Designing a minibinder against the glycerol uptake operon antiterminator

The binder covers a surface made mostly of loops, around a few strand residues, on the glycerol uptake operon antiterminator regulatory protein from Bacillales. One part of this surface is largely hydrophobic, and the other mixes leucines with polar and charged side chains.

Target sequence: MGKKIIPAIRNMKDFDDVLKTDHELIIFLETRLSQLESTVKYAKQHKKKVLIHADLVQGLKVDEYGLEYLIHNVKVDGIISTKANVIASAKKHNIIGIQRLFALDSHALNHNLNICKKIKPDYIEILPGVIPDIIKKIYDETGIPIIAGGLIRTEKDVDNAINSSAYAVTTSNKDLW

Starting binder, 68 residues: MPSKEGLIDRMEYYAREFNFYFAFFIKVAKSGDKSSESRQQKLNILMEMIDILVELIELFKEYLKASQ

Here is the predicted structure of the unmutated complex.
Amino acid sequence: MGKKIIPAIRNMKDFDDVLKTDHELIIFLETRLSQLESTVKYAKQHKKKVLIHADLVQGLKVDEYGLEYLIHNVKVDGIISTKANVIASAKKHNIIGIQRLFALDSHALNHNLNICKKIKPDYIEILPGVIPDIIKKIYDETGIPIIAGGLIRTEKDVDNAINSSAYAVTTSNKDLW
Amino acid sequence: MPSKEGLIDRMEYYAREFNFYFAFFIKVAKSGDKSSESRQQKLNILMEMIDILVELIELFKEYLKASQ
């Protein structure tokens, strides 16, 4: 089975490098509203599909109107958020919704999994991506495709996540693109 | 100029992320695992926590400016 890497950038200095990769999906982890429309347009001209971390768009309040702007004006292909209501809204607008979860607290994990079963995001992004048993547990419990993110630094980290049933791995480490 | 509400929302996000990685660091540090892999993992977590603190400091500065 081939490994699926989703390059993620936090800083626009890496923008040109991410566009040169062969990977179809890319993630903007932190963006500014004033640059977003042109940046996404340029990425799409390079045959990329763009996922945006909605919680971290500087200058955007992610409510119904902000989400409509991202969908219709910016034309993002997907939204990543820690907020279940944002993901539910993305699905209503037929945009890819990715629920980000932090998976260290078994109490909070159980609650979040119940919410995920209810809202049924297109993907669950699990942080950190370096605990394979948790990746497998969440996939087995939800049936929702898993994206492993956070602290992914080596090919071994990637292999461990994929072998534990992750659909894909996100990383900002250019050596892994 | 970002709104003060938008800045507070981002502060809240990064504070939660920081607390998450701090808890992970403590879990690894208290595990008793002395392997080189465990030691490197602690360093990786610390590097991530530092990056988050840098973001929080920038947000604090933006909030102060927005208060003028």

The binder's first helix makes most of the contacts. Its Tyr13 hydrogen-bonds to the target's His53 and Arg100, while its Phe20, Tyr21 and Phe24 cover a hydrophobic target patch that includes Phe102, Leu104, Pro128 and Leu151. The second helix contributes a few polar side chains. All structures and binding changes here are computed predictions, not measurements.

Round 1. Should the binder carry G6M/Q41H, its predicted affinity for the target falls. In the starting design, Gly6 in the first helix has no consistent partner, and Gln41 in the second only grazes the target's Val130. The variant cannot be placed reliably on the target, so there are no new contacts to explain the loss, and neither substitution can be singled out. The starting design remains the current lead.

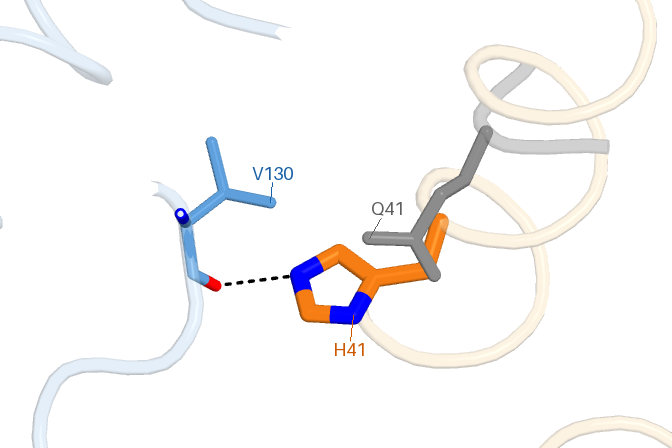
Q41H beside target Val130, with the old side chain in gray, the new one in orange and the target in blue. Throughout, dashed lines are the polar contacts of just the one model drawn; a bond that most other predictions lack is treated as absent in the text.

Round 2. If I had to sum up the prediction for G6M/F20N, it'd be far better. The binder's Met6 now rests against the target's Leu60 and Lys61, a loop that glycine had no side chain to reach. At binder position 20, phenylalanine lay against target Phe102, Ala103, Leu104, Leu127 and Pro128. Asparagine keeps the Phe102 contact and hydrogen-bonds to the backbone of Ala103, Leu104 and Leu127, a reminder that even hydrophobic residues offer polar main-chain groups. The binder's Tyr13 and Arg16 also gain contact with target Phe102, while its Arg10 loses a salt bridge to target Glu30. Either substitution, or both, could account for the gain, though Met6 is evidently tolerated here. Both go forward in the current lead.

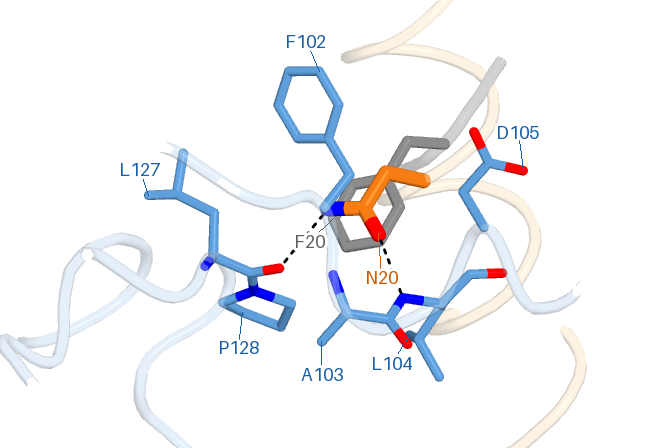
F20N among target Phe102, Ala103, Leu104, Asp105, Leu127 and Pro128.

Round 3. So here's the deal with M6D/Y13E: it is predicted to bind far worse. The binder's Asp6 loses methionine's hold on the target loop. Its Tyr13 had hydrogen-bonded to target His53 and Arg100 while nestling among Leu56, Thr82 and Phe102, whereas Glu13 merely brushes target Asn11 and Lys13, with the binder docked differently. Carboxylates are probably poor replacements for side chains that bury so much nonpolar surface, although the two effects cannot be separated.

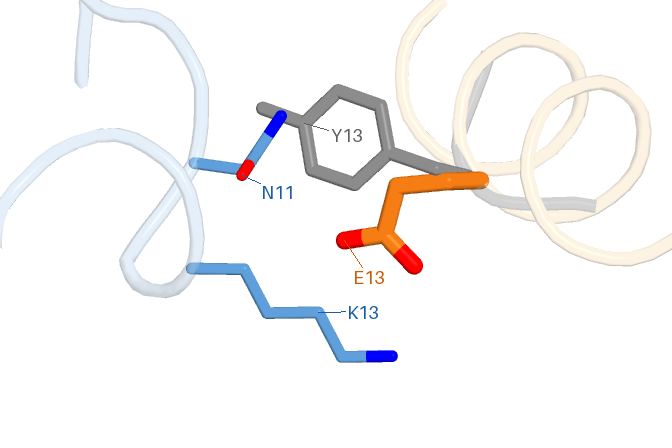
Y13E with target Asn11 and Lys13, the earlier binder superimposed on the variant's pose.

Round 4. With Y21W, the binder's affinity is expected to fall. Its Tyr21 sits against target Pro128 and Leu151, and the larger tryptophan adds Phe102 and Gly150. But the binder's Tyr13, Arg16 and Glu17 all lose contact with target Phe102. I read this as the indole disturbing its neighbors' packing, a cost apparently not repaid by a new salt bridge from binder Glu17 to target Arg100, or by binder Met6 reaching target Gly59. Tyrosine stays.

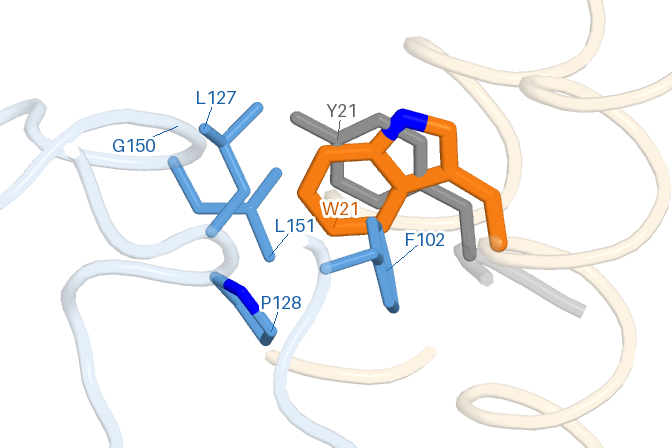
Y21W with target Phe102, Leu127, Pro128, Gly150 and Leu151.

Round 5. In a word, the prediction for E17L is neutral. Glutamate and leucine at this first-helix position both lean on the target's Phe102, and the variant adds a contact between binder Glu48 and target Leu151. Leucine might seem the natural partner for an aromatic ring, but glutamate's methylene groups may already supply what is useful. The current lead is unchanged.

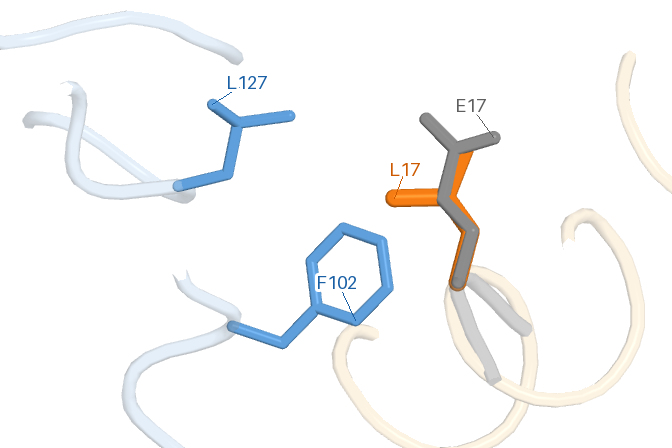
E17L beside target Phe102 and Leu127.

Round 6. Here's how the N20M variant comes out: it binds about the same in the model. Methionine gives up asparagine's hydrogen bonds to the target backbone and lies against target Phe102, Leu127 and Pro128, while binder Glu48 gains a salt bridge to target Arg153. Those hydrogen bonds therefore look replaceable, perhaps because nonpolar contact compensates for them. The current lead keeps Asn20.

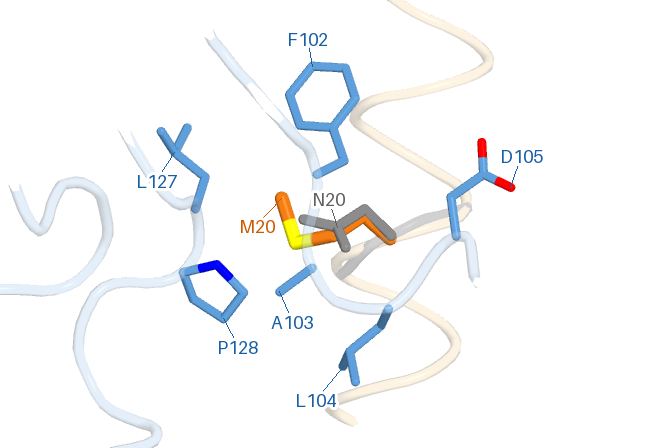
N20M among target Phe102, Ala103, Leu104, Asp105, Leu127 and Pro128.

Round 7. Should the binder carry E5D/F24P, its predicted affinity drops sharply. The binder's Glu5 formed a salt bridge with target Lys61, and the shorter Asp5 finds no lasting partner. Its Phe24 was bedded among target Leu104, Pro128, Val130, Ile131 and Leu151, whereas Pro24 only skims target Gln58 in an altered binding arrangement. I suspect the proline, which removes a large hydrophobic ring and lacks the amide hydrogen a helix needs, but this pair does not isolate it. Neither is kept.

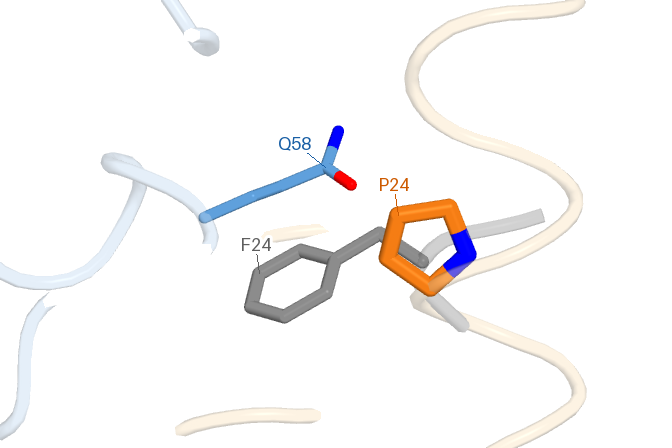
F24P with target Gln58, the earlier binder superimposed on the variant's pose.

Round 8. Summed up briefly, the computed result for Y13V/F24I is far worse. No trustworthy placement of the binder emerges, so I can reason only from what is removed: the tyrosine that bonds to target His53 and Arg100, and the phenylalanine that covers the hydrophobic patch. Both replacements are nonpolar, but they are smaller and beta-branched, which suits a helix less well. Hydrophobicity alone seems insufficient at one or both positions, and the rings stay.

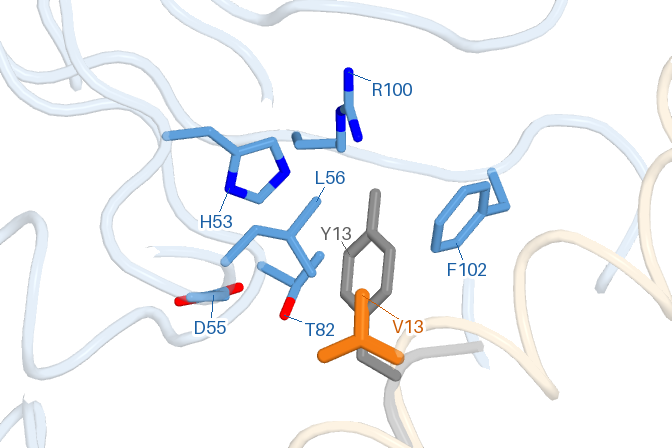
Y13V with target His53, Asp55, Leu56, Thr82, Arg100 and Phe102.

Round 9. The story with Y14H is that predicted binding stays about the same. The binder's Tyr14 rests on target Leu56, which the smaller histidine scarcely reaches. That contact appears to contribute little, and the current lead retains tyrosine.

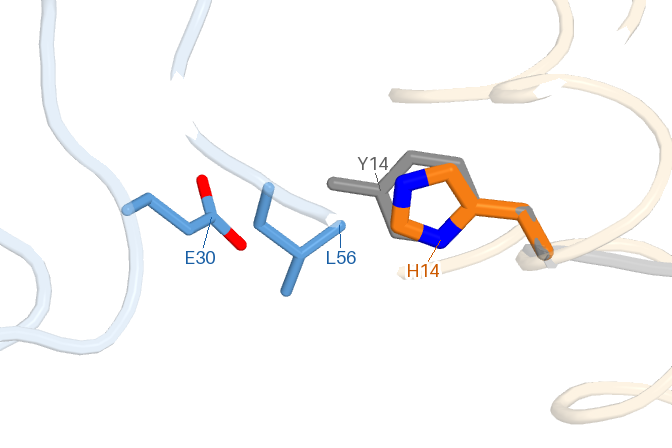
Y14H beside target Glu30 and Leu56.

Round 10. Give the binder E5H, and its modelled affinity holds steady. The salt bridge from binder Glu5 to target Lys61 disappears, with histidine making no persistent contact, and so does the one from binder Glu37 to target Lys156. Such ion pairs may be worth little because water competes for both partners. Glu5 stays, but its dispensability adds to the suspicion on proline in round 7.

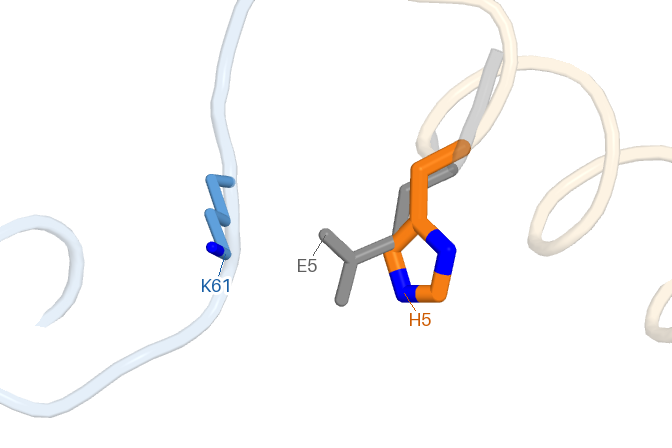
E5H beside target Lys61.

Round 11. If I had to give P2E one word, it'd be better, as predicted binding goes. Pro2, in the binder's N-terminal loop, has no stable contact in the current lead. Glutamate lies along target Gln58 and Gly59 and hydrogen-bonds to the Gly59 backbone, and binder Met6 now touches that glycine too. The gain plausibly comes from fastening the binder's end to this target loop, where glycine leaves the main chain accessible. P2E joins G6M/F20N in the current lead.

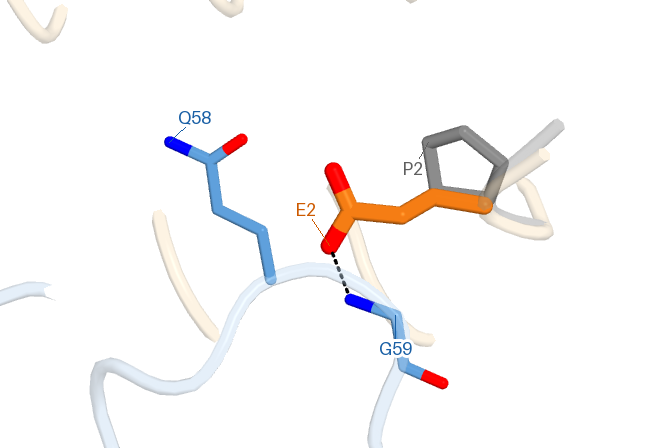
P2E beside target Gln58 and Gly59.

Round 12. So here's the deal with M6L/R10V: it is expected to bind worse. The binder's Leu6 reaches the same target residues as methionine, Gly59, Leu60 and Lys61. Its Arg10, however, lay against target Gln58, and the short Val10 only grazes target Asp55. The salt bridge from binder Glu5 to target Lys61 also goes. The contacts point toward the loss of arginine's reach, though a poorer fit of leucine cannot be excluded. The pair is dropped.

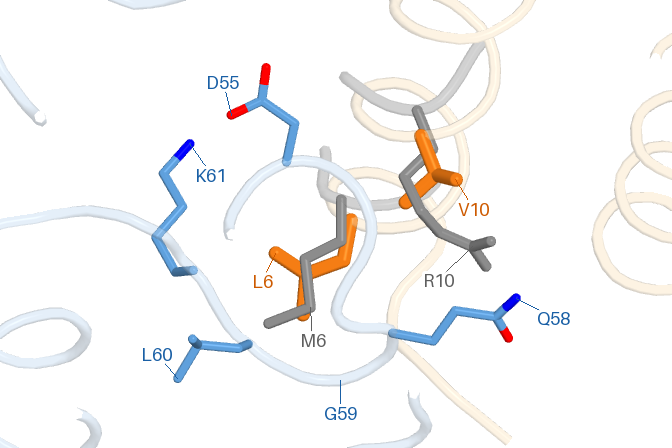
M6L/R10V with target Asp55, Gln58, Gly59, Leu60 and Lys61.

Round 13. Should the binder carry E2T/E55K, its computed affinity stays about level. Its Thr2 loses glutamate's contacts with target Gln58 and Gly59. In the second helix, Lys55 turns a like-charge encounter with target Glu30 into a salt bridge. Meanwhile, target Lys61 gains contact with binder Met1 and loses its bridge to binder Glu5. A loss at position 2 may cancel a gain at 55, but neither substitution is tested alone. The current lead stands.

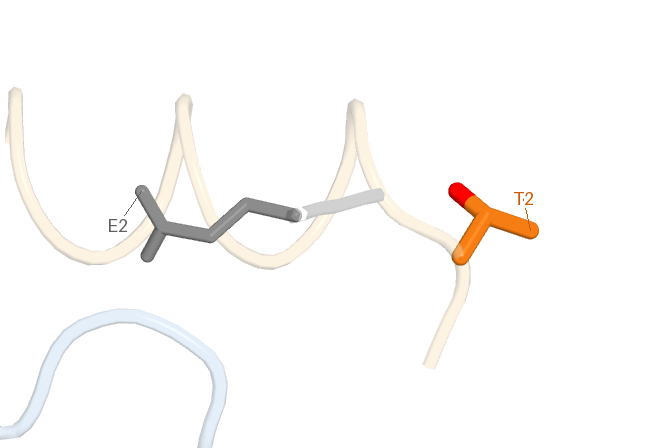
E2T, with the earlier binder superimposed on the variant's pose and no target residue near enough to draw.

Round 14. My word for the predicted effect of K27Y is neutral. Lys27, in the binder's first helix, just brushes target Ile131, and tyrosine makes no sustained contact. The position seems too peripheral for a ring to extend the hydrophobic interface, so lysine remains.

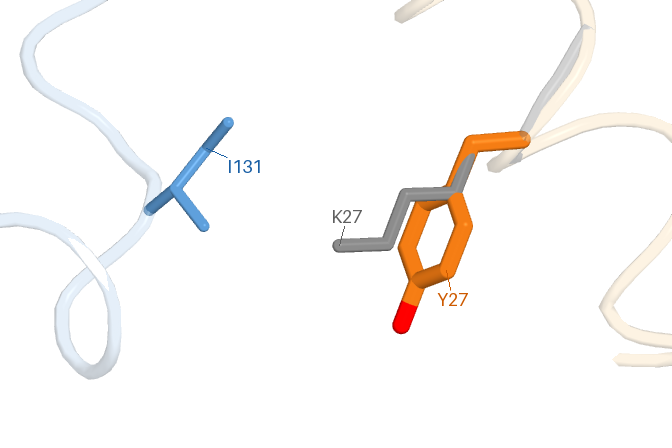
K27Y with target Ile131.

Round 15. As for the D9S variant, it is modelled to bind about the same. The binder's Asp9 hardly meets target Lys83, while serine hydrogen-bonds to it. The new bond may simply replace a loose electrostatic attraction of similar value. The substitution is not carried forward.

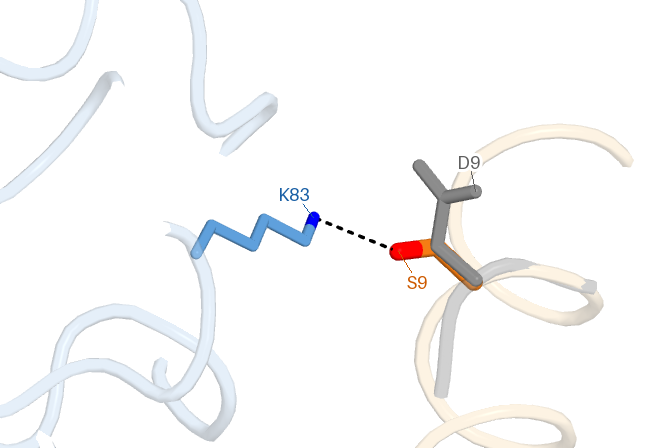
D9S beside target Lys83.

The best design is the one from round 11, carrying P2E/G6M/F20N. It has a confidently modelled interface and is predicted to bind far better than the start.

Final binder: MESKEMLIDRMEYYAREFNNYFAFFIKVAKSGDKSSESRQQKLNILMEMIDILVELIELFKEYLKASQ

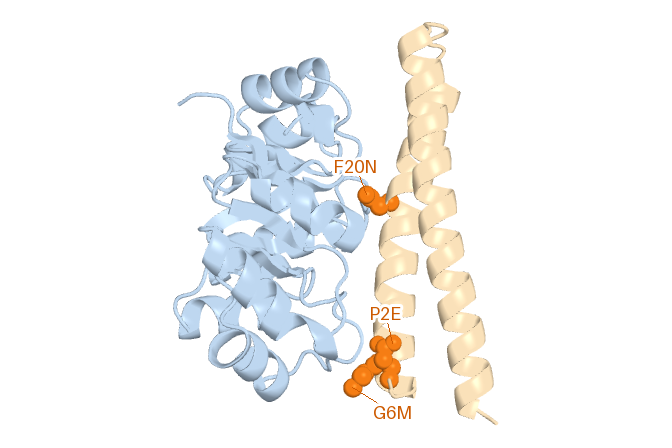
The final complex, with the target in pale blue, the binder in pale orange and the side chains that differ from the start as orange spheres.

The predictions favor a binder whose first helix presents Tyr13 to the target's His53 and Arg100, and Phe24 to the hydrophobic patch around Pro128 and Leu151. Every variant replacing either ring fares far worse, though always with a second substitution present. Between them, binder position 20 accepts either asparagine bonding to the target backbone or methionine making nonpolar contact, and position 21 prefers tyrosine to tryptophan. The target loop from Gln58 to Lys61 is best served by the binder's Glu2, Met6 and Arg10 together, with direct evidence for Glu2.

Binder positions 5, 9, 14, 17 and 27 tolerate the single substitutions tried, without predicted benefit. What the predictions suggest avoiding is acidic residues at 6 and 13 together, small branched replacements for both anchoring rings, proline at 24, and extra bulk at 21 that may disturb the packing around the target's Phe102.